The binder covered a patch of helices and neighbouring loops on an NAD(P)-binding domain-containing protein from leotiomyceta, where aromatic and aliphatic side chains lay among charged ones. The binder was an antibody Fv, numbered here sequentially along each chain. Nothing was measured: all structures and outcomes were computed predictions.

Target sequence: MLVLVTGVTGNLGLHLIESLSSRGHKVRGLGRSPDKLTEEQRSKLESFVEIQNYWDVDALDRACNGVDAVICAYAGTPVMHLDAQLLLLRTAERAGISRFLAASWNCDWRQL

Starting antibody: VH: QVQLQQSGAELVKPGASVKLSCKASGYISTNNVANWVRQRPEQGLEWIGWIIPSRDFTQYNEKFKGKATLTTDTSSSTAYMQLSRLTSEDSAVYFCARVTPSRYEYYWGQGTLVTVSA VL: DIVMTQSPATLSVTPGDRVSLSCRASQSIDNDLHWYQQKSHESPRLLIKYANQRLSGIPSRFSGSGSGSDFTLSINSVEPEDVGVYYCQNTYSIPFTFGAGTKLELK

On the target, loops supplied R32 and the stretch from Q52 to D56, while helices supplied V57, D58, D61, D83, L86, L87, R90, T91 and R94.

## Step 1: heavy-chain P101F + light-chain F96L

Heavy-chain P101, in CDR-H3, lay against target D56 and V57, and light-chain F96, in CDR-L3, against target W55. The predicted affinity for P101F + F96L was severely compromised, and the starting design stayed. No reliable binding arrangement emerged. A bulky ring in place of proline may have disturbed the loop, but the replacements were not separated.

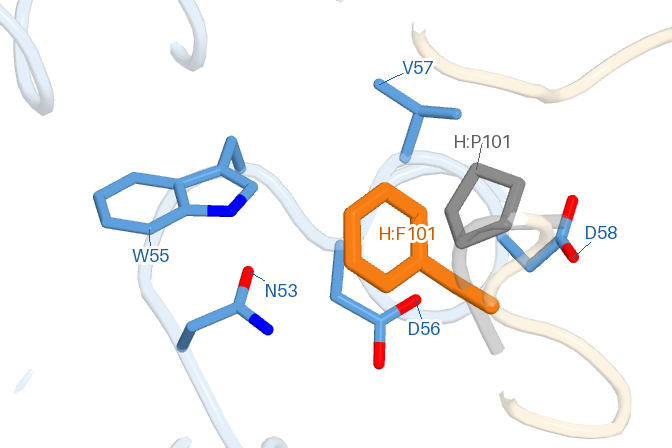
Heavy-chain P101F near target W55, D56 and V57, with the old side chain gray, the new one orange and target residues blue. Here and below, any dashes link polar atoms that lie close in one sampled model; the discussion ignores those that don't recur across predictions.

## Step 2: heavy-chain W50F

Heavy-chain W50, in CDR-H2, rested on target W55. The computed binding call for W50F was a gain, and it became the running best. F50 still met W55, heavy-chain F57 joined it there, and heavy-chain Q59 settled against target D83. The smaller ring probably left its neighbours room to close in.

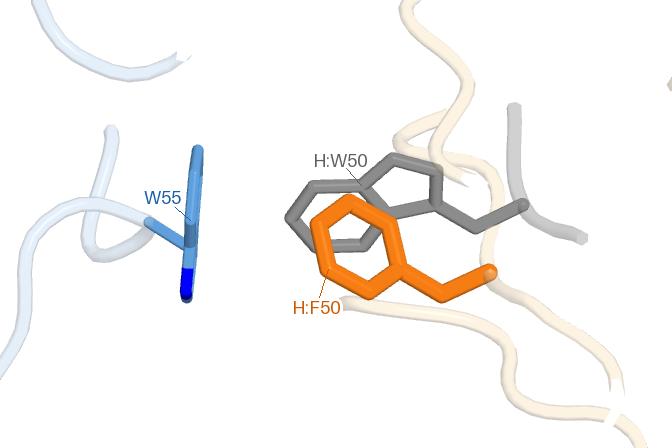
Heavy-chain W50F beside target W55.

## Step 3: heavy-chain R55F + S102R

Heavy-chain R55, in CDR-H2, formed a salt bridge with target D61, hydrogen-bonded to R90 and T91, and lay along V57, L87 and R94. Heavy-chain S102, in CDR-H3, only grazed target D58. With R55F + S102R, the binder was predicted to bind far more loosely, and the pair was dropped. The model could not place it with confidence. Phenylalanine lacks arginine's charge and side-chain hydrogen bonds, though the long R102 may also have interfered.

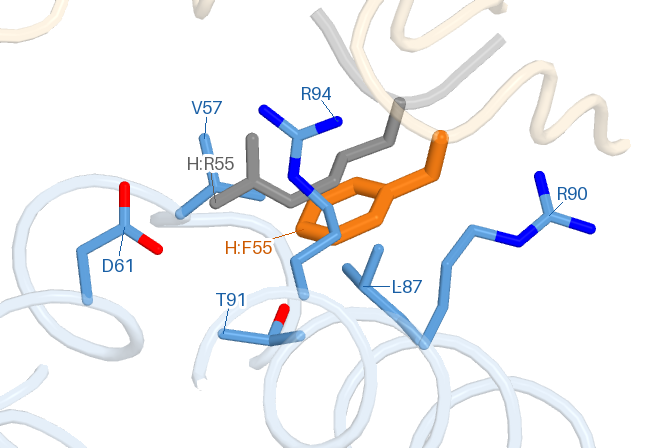
Heavy-chain R55F, laid onto the earlier pose, among target V57, D61, L87, T91 and R94.

## Step 4: heavy-chain N31V + light-chain Y50E

Heavy-chain N31, in CDR-H1, touched target V57 and hydrogen-bonded to D58. Light-chain Y50, in CDR-L2, lay on target Q52 and hydrogen-bonded to N53. N31V + Y50E was expected to make the binder bind much worse, and was discarded. Its placement was uncertain. Valine's side chain cannot hydrogen-bond, and glutamate brings negative charge toward an already acidic region; either could have mattered.

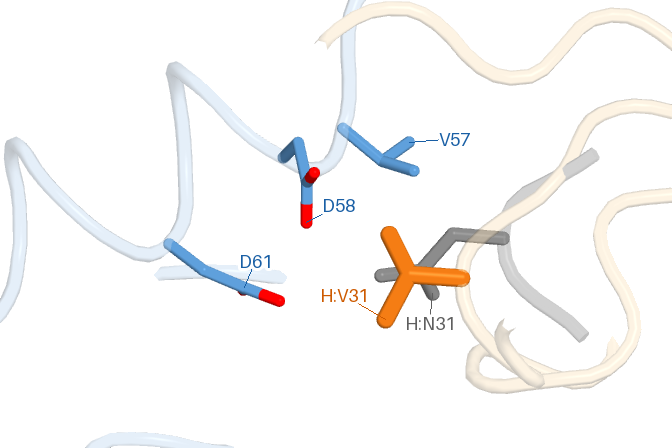
Heavy-chain N31V near target V57, D58 and D61.

## Step 5: heavy-chain F57W + S102H

Heavy-chain F57, in CDR-H2, nestled against target W55, L86, L87 and R90, while heavy-chain S102 brushed target D58. The F57W + S102H variant was predicted to show far weaker binding than the running best, which stood. No dependable pose was found. Both side chains grew, so crowding at either site was plausible.

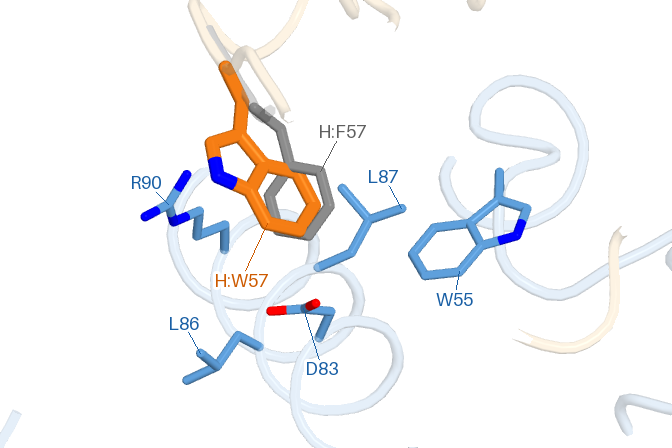
Heavy-chain F57W near target W55, L86, L87 and R90.

## Step 6: heavy-chain N31G + I52L + P101A

Heavy-chain N31 hydrogen-bonded to target D58, heavy-chain I52 in CDR-H2 sat on target V57 and L87, and heavy-chain P101 met target D56 and D58. The modelled effect of N31G + I52L + P101A was to reduce binding sharply, so none was kept. The complex was too uncertain to read. Glycine and alanine may have loosened their loops, and leucine's different branching may have fitted poorly.

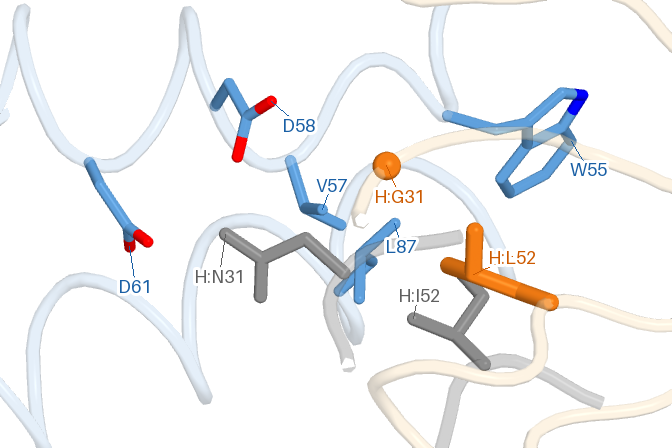
Heavy-chain I52L and N31G near target V57, D58, D61 and L87.

## Step 7: heavy-chain Q59K + light-chain D32N + Y92V

Heavy-chain Q59, in CDR-H2, hydrogen-bonded to target D83. Light-chain D32, in CDR-L1, made a salt bridge with target R32, and light-chain Y92, in CDR-L3, skimmed target T77 and M80. Predicted affinity improved with Q59K + D32N + Y92V, and all were carried forward.

K59 formed a salt bridge with D83, which heavy-chain F57 now also touched. N32 held R32 by a hydrogen bond, and V92 just reached target Y54. Pairing lysine with the aspartate was a plausible source of the gain, but no variant isolated it.

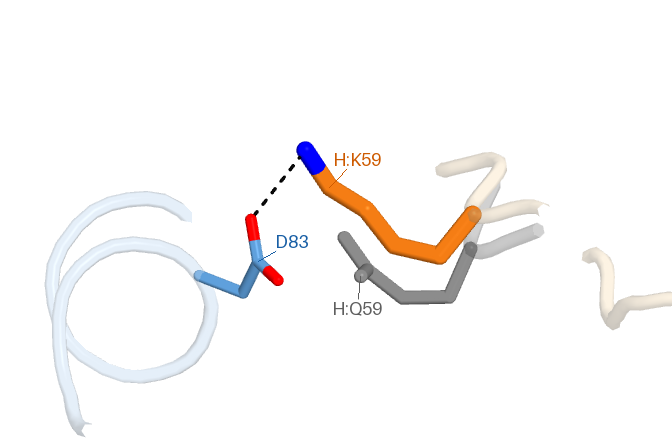
Heavy-chain Q59K beside target D83.

## Step 8: light-chain D30R

Light-chain D30, in CDR-L1, had no lasting target contact in the running best. The computed call for D30R was essentially no change, and it was not adopted. R30 lay against target R32, where added packing may have offset the repulsion between like charges.

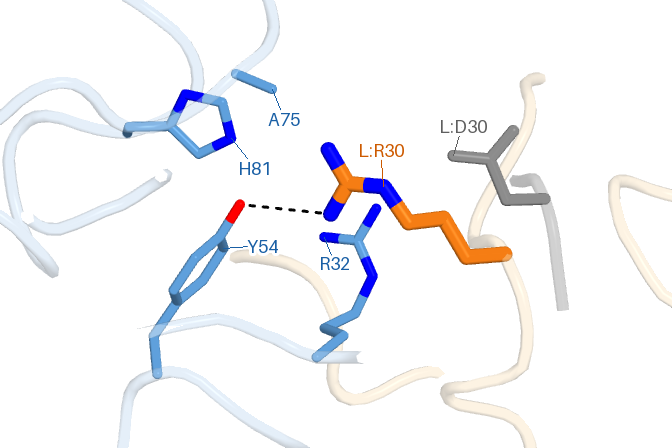
Light-chain D30R near target R32 and Y54.

## Step 9: heavy-chain N31G + R55Y

Heavy-chain N31 touched target V57 and hydrogen-bonded to D58, while heavy-chain R55 held the salt bridge to target D61. With N31G + R55Y, the binder was expected to hold the target much more loosely, and the running best remained.

G31 made only glancing contact. Y55 covered target V57, L87, R90, T91 and R94 and hydrogen-bonded to D61 and T91, while heavy-chain F50 lost target W55. The tyrosine's packing apparently could not make up for the missing charge pair and asparagine together.

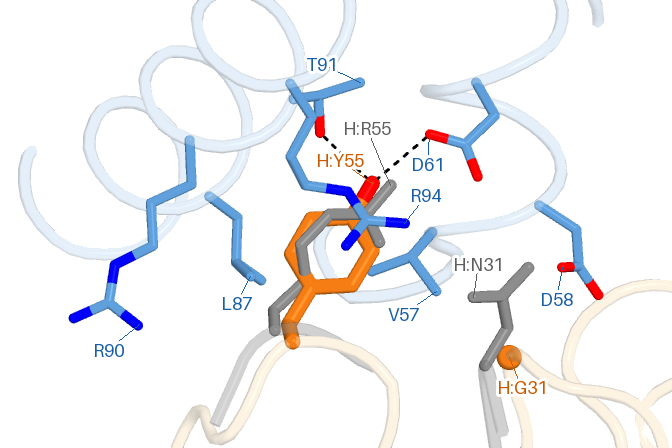
Heavy-chain R55Y and N31G near target V57, D58, D61 and T91.

## Step 10: heavy-chain F50Y

Heavy-chain F50 leaned on target W55. F50Y was predicted to make the binder bind about the same, and phenylalanine stayed. Y50 gave up the W55 packing and hydrogen-bonded to target Y54, probably an even trade.

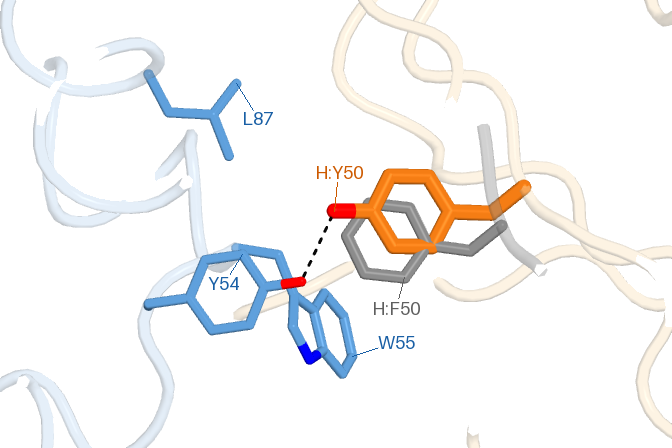
Heavy-chain F50Y near target Y54, W55 and L87.

## Step 11: heavy-chain Y106I + light-chain F96I

Heavy-chain Y106, in CDR-H3, had no consistent target contact, and light-chain F96 rested on target W55. The Y106I + F96I variant was predicted to show stronger binding than the running best, and replaced it.

I96 still met W55, and I106 made no regular contact. Heavy-chain F57 gained target Y54, and heavy-chain R55 packed against target R90. Smaller side chains may have let the loops reseat, but the contacts did not reveal which replacement helped.

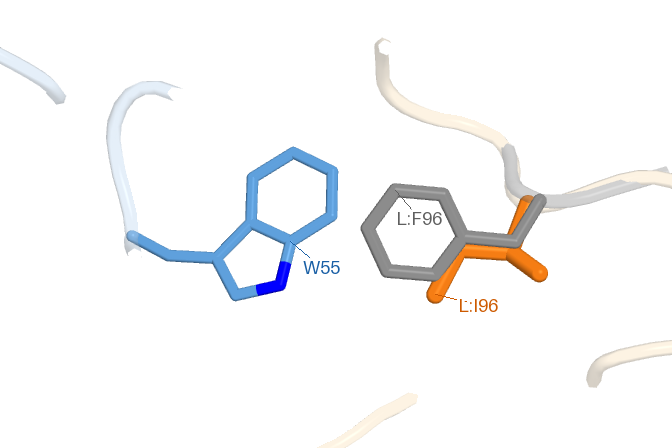
Light-chain F96I beside target W55, with the old binder laid onto the new pose.

## Step 12: heavy-chain R55V + F57V + light-chain N32E

Heavy-chain R55 paired with target D61 and lay along the helix bearing R90. Heavy-chain F57 covered target Y54, D83, L86 and L87, and light-chain N32 lightly touched target R32 and Q52. In the model, R55V + F57V + N32E reduced binding greatly, and it was set aside. No trustworthy pose resulted. The valines were probably too short to span these surfaces, and the glutamate's part was unknown.

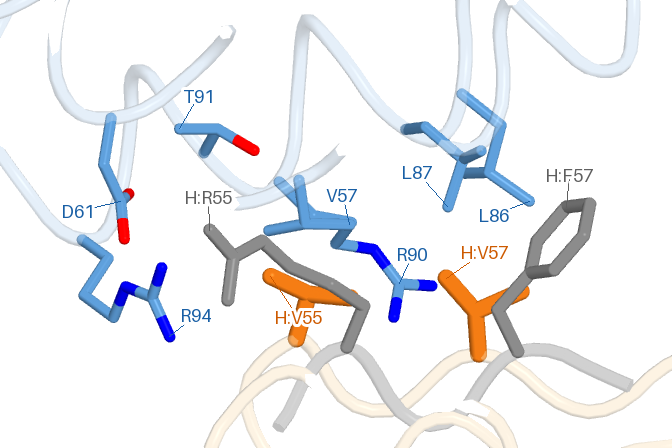
Heavy-chain R55V and F57V near target D61, L86, L87 and R90.

## Step 13: heavy-chain N31G + R55Y

In this background, heavy-chain N31 hydrogen-bonded to target D58 and D61, and heavy-chain R55 still paired with D61. Predicted affinity for N31G + R55Y was compromised, though by a smaller margin than in step 9, and the pair was left behind.

G31 reached D58 through its backbone, and Y55 packed broadly and hydrogen-bonded to target R90 and T91. Neither bonded to D61, and leaving that carboxylate without these partners likely contributed.

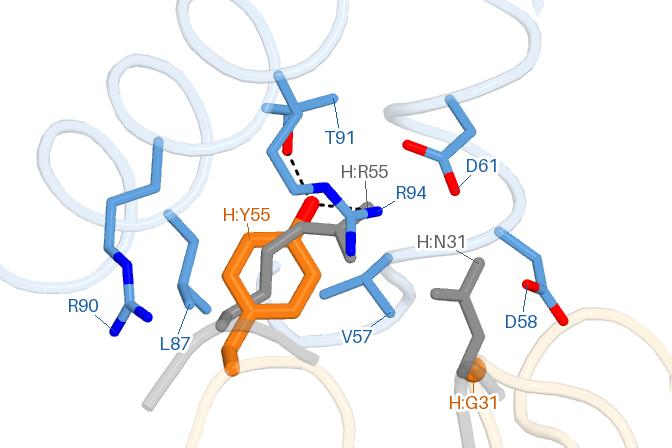
Heavy-chain R55Y and N31G near target D58, D61, R90 and T91.

## Step 14: heavy-chain I52L + D56G

Heavy-chain I52 sat on target V57 and L87, and heavy-chain D56, also in CDR-H2, shared a backbone hydrogen bond with target R90. The computed call for I52L + D56G was a large loss, and neither was retained. The binder shifted, and neither new residue kept a stable contact. Altered branching or glycine's flexibility may have unseated the loop.

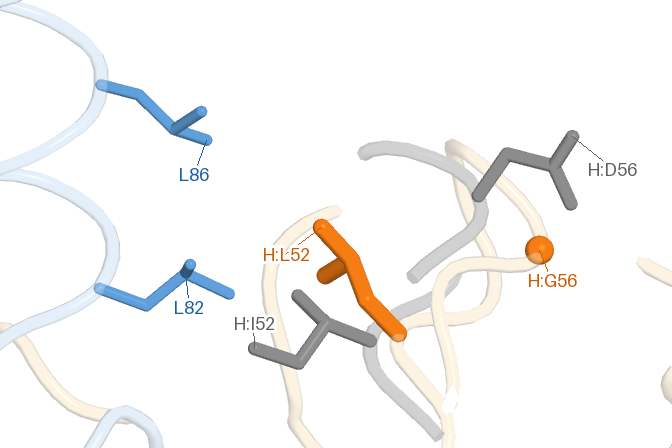
Heavy-chain I52L and D56G near target L82 and L86, with the old binder laid onto the new pose.

## Step 15: light-chain S93Y

Light-chain S93, in CDR-L3, only brushed target W55. With S93Y, the binder was predicted to bind much as before, and serine stayed. Y93 hydrogen-bonded to target R32, a bond that may have been worth little at the edge of the interface.

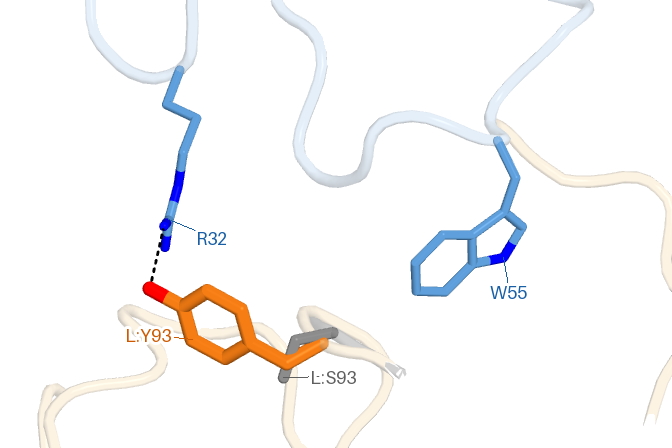
Light-chain S93Y near target R32 and W55.

## Step 16: heavy-chain F57I

Heavy-chain F57 spanned target Y54, D83, L86 and L87. F57I was expected to make the binder bind far worse, and was not kept. I57 retained L86 and L87 and touched target R90, but lost Y54 and D83; light-chain I94 also lost Y54. Hydrophobicity alone seemed insufficient, as the flat ring apparently bridged the target's loop and helix in a way isoleucine could not.

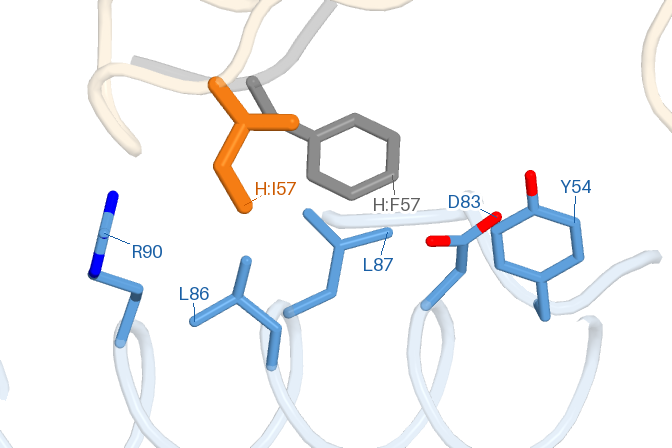
Heavy-chain F57I among target Y54, D83, L86, L87 and R90.

## Step 17: light-chain T91S

Light-chain T91, in CDR-L3, shared a backbone hydrogen bond with target N53. The T91S variant was predicted to show binding on par with the running best, which was unchanged. S91 kept the bond, suggesting that threonine's methyl group mattered little.

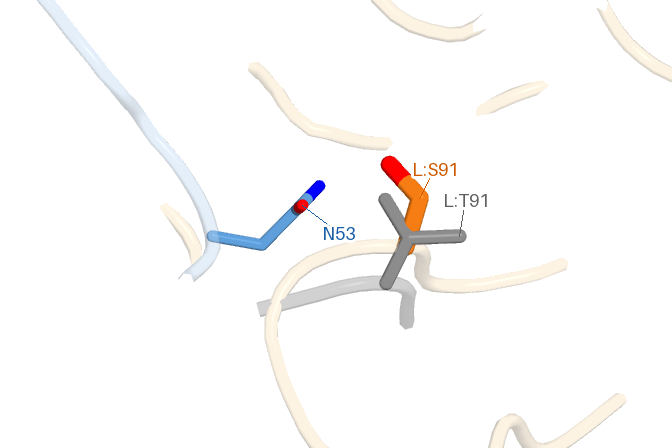
Light-chain T91S beside target N53.

## The final design and the target's preferences

The best design came from step 11 and carried heavy-chain W50F + Q59K + Y106I and light-chain D32N + Y92V + F96I. It was predicted to bind far better than the start, with a confidently modelled interface.

Final antibody: VH: QVQLQQSGAELVKPGASVKLSCKASGYISTNNVANWVRQRPEQGLEWIGFIIPSRDFTKYNEKFKGKATLTTDTSSSTAYMQLSRLTSEDSAVYFCARVTPSRYEIYWGQGTLVTVSA VL: DIVMTQSPATLSVTPGDRVSLSCRASQSIDNNLHWYQQKSHESPRLLIKYANQRLSGIPSRFSGSGSGSDFTLSINSVEPEDVGVYYCQNTVSIPITFGAGTKLELK

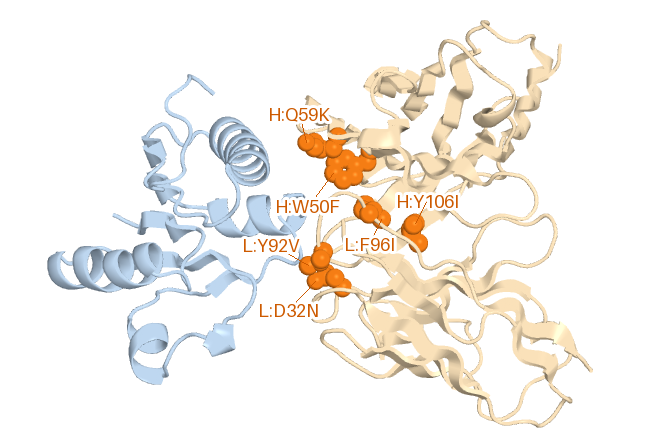
The final complex, with the target pale blue, the binder pale orange and side chains that differ from the start as orange spheres.

The predictions favored an interface carried largely by CDR-H2. The clearest preference was for phenylalanine at heavy-chain 57, spanning target Y54, D83, L86 and L87. Beside target W55, they favored phenylalanine over tryptophan at heavy-chain 50, with tyrosine about equal to phenylalanine. Light-chain I94 and I96 completed the packing there.

The favored design met the target's acids with positive or hydrogen-bonding side chains: heavy-chain R55 at D61, K59 at D83, and N31 at D58 and D61. It also kept heavy-chain I52 on target V57 and L87, and heavy-chain P101 on target D56 and D58. These positions, like light-chain 96, were changed only in combinations, so their individual importance remained an inference.

The predictions argued against isoleucine at heavy-chain 57, and against combinations that removed heavy-chain N31, I52, R55 or P101 or enlarged heavy-chain S102. Light-chain 30, 91 and 93 tolerated the replacements tried, and new contacts with target R32 brought no clear predicted benefit.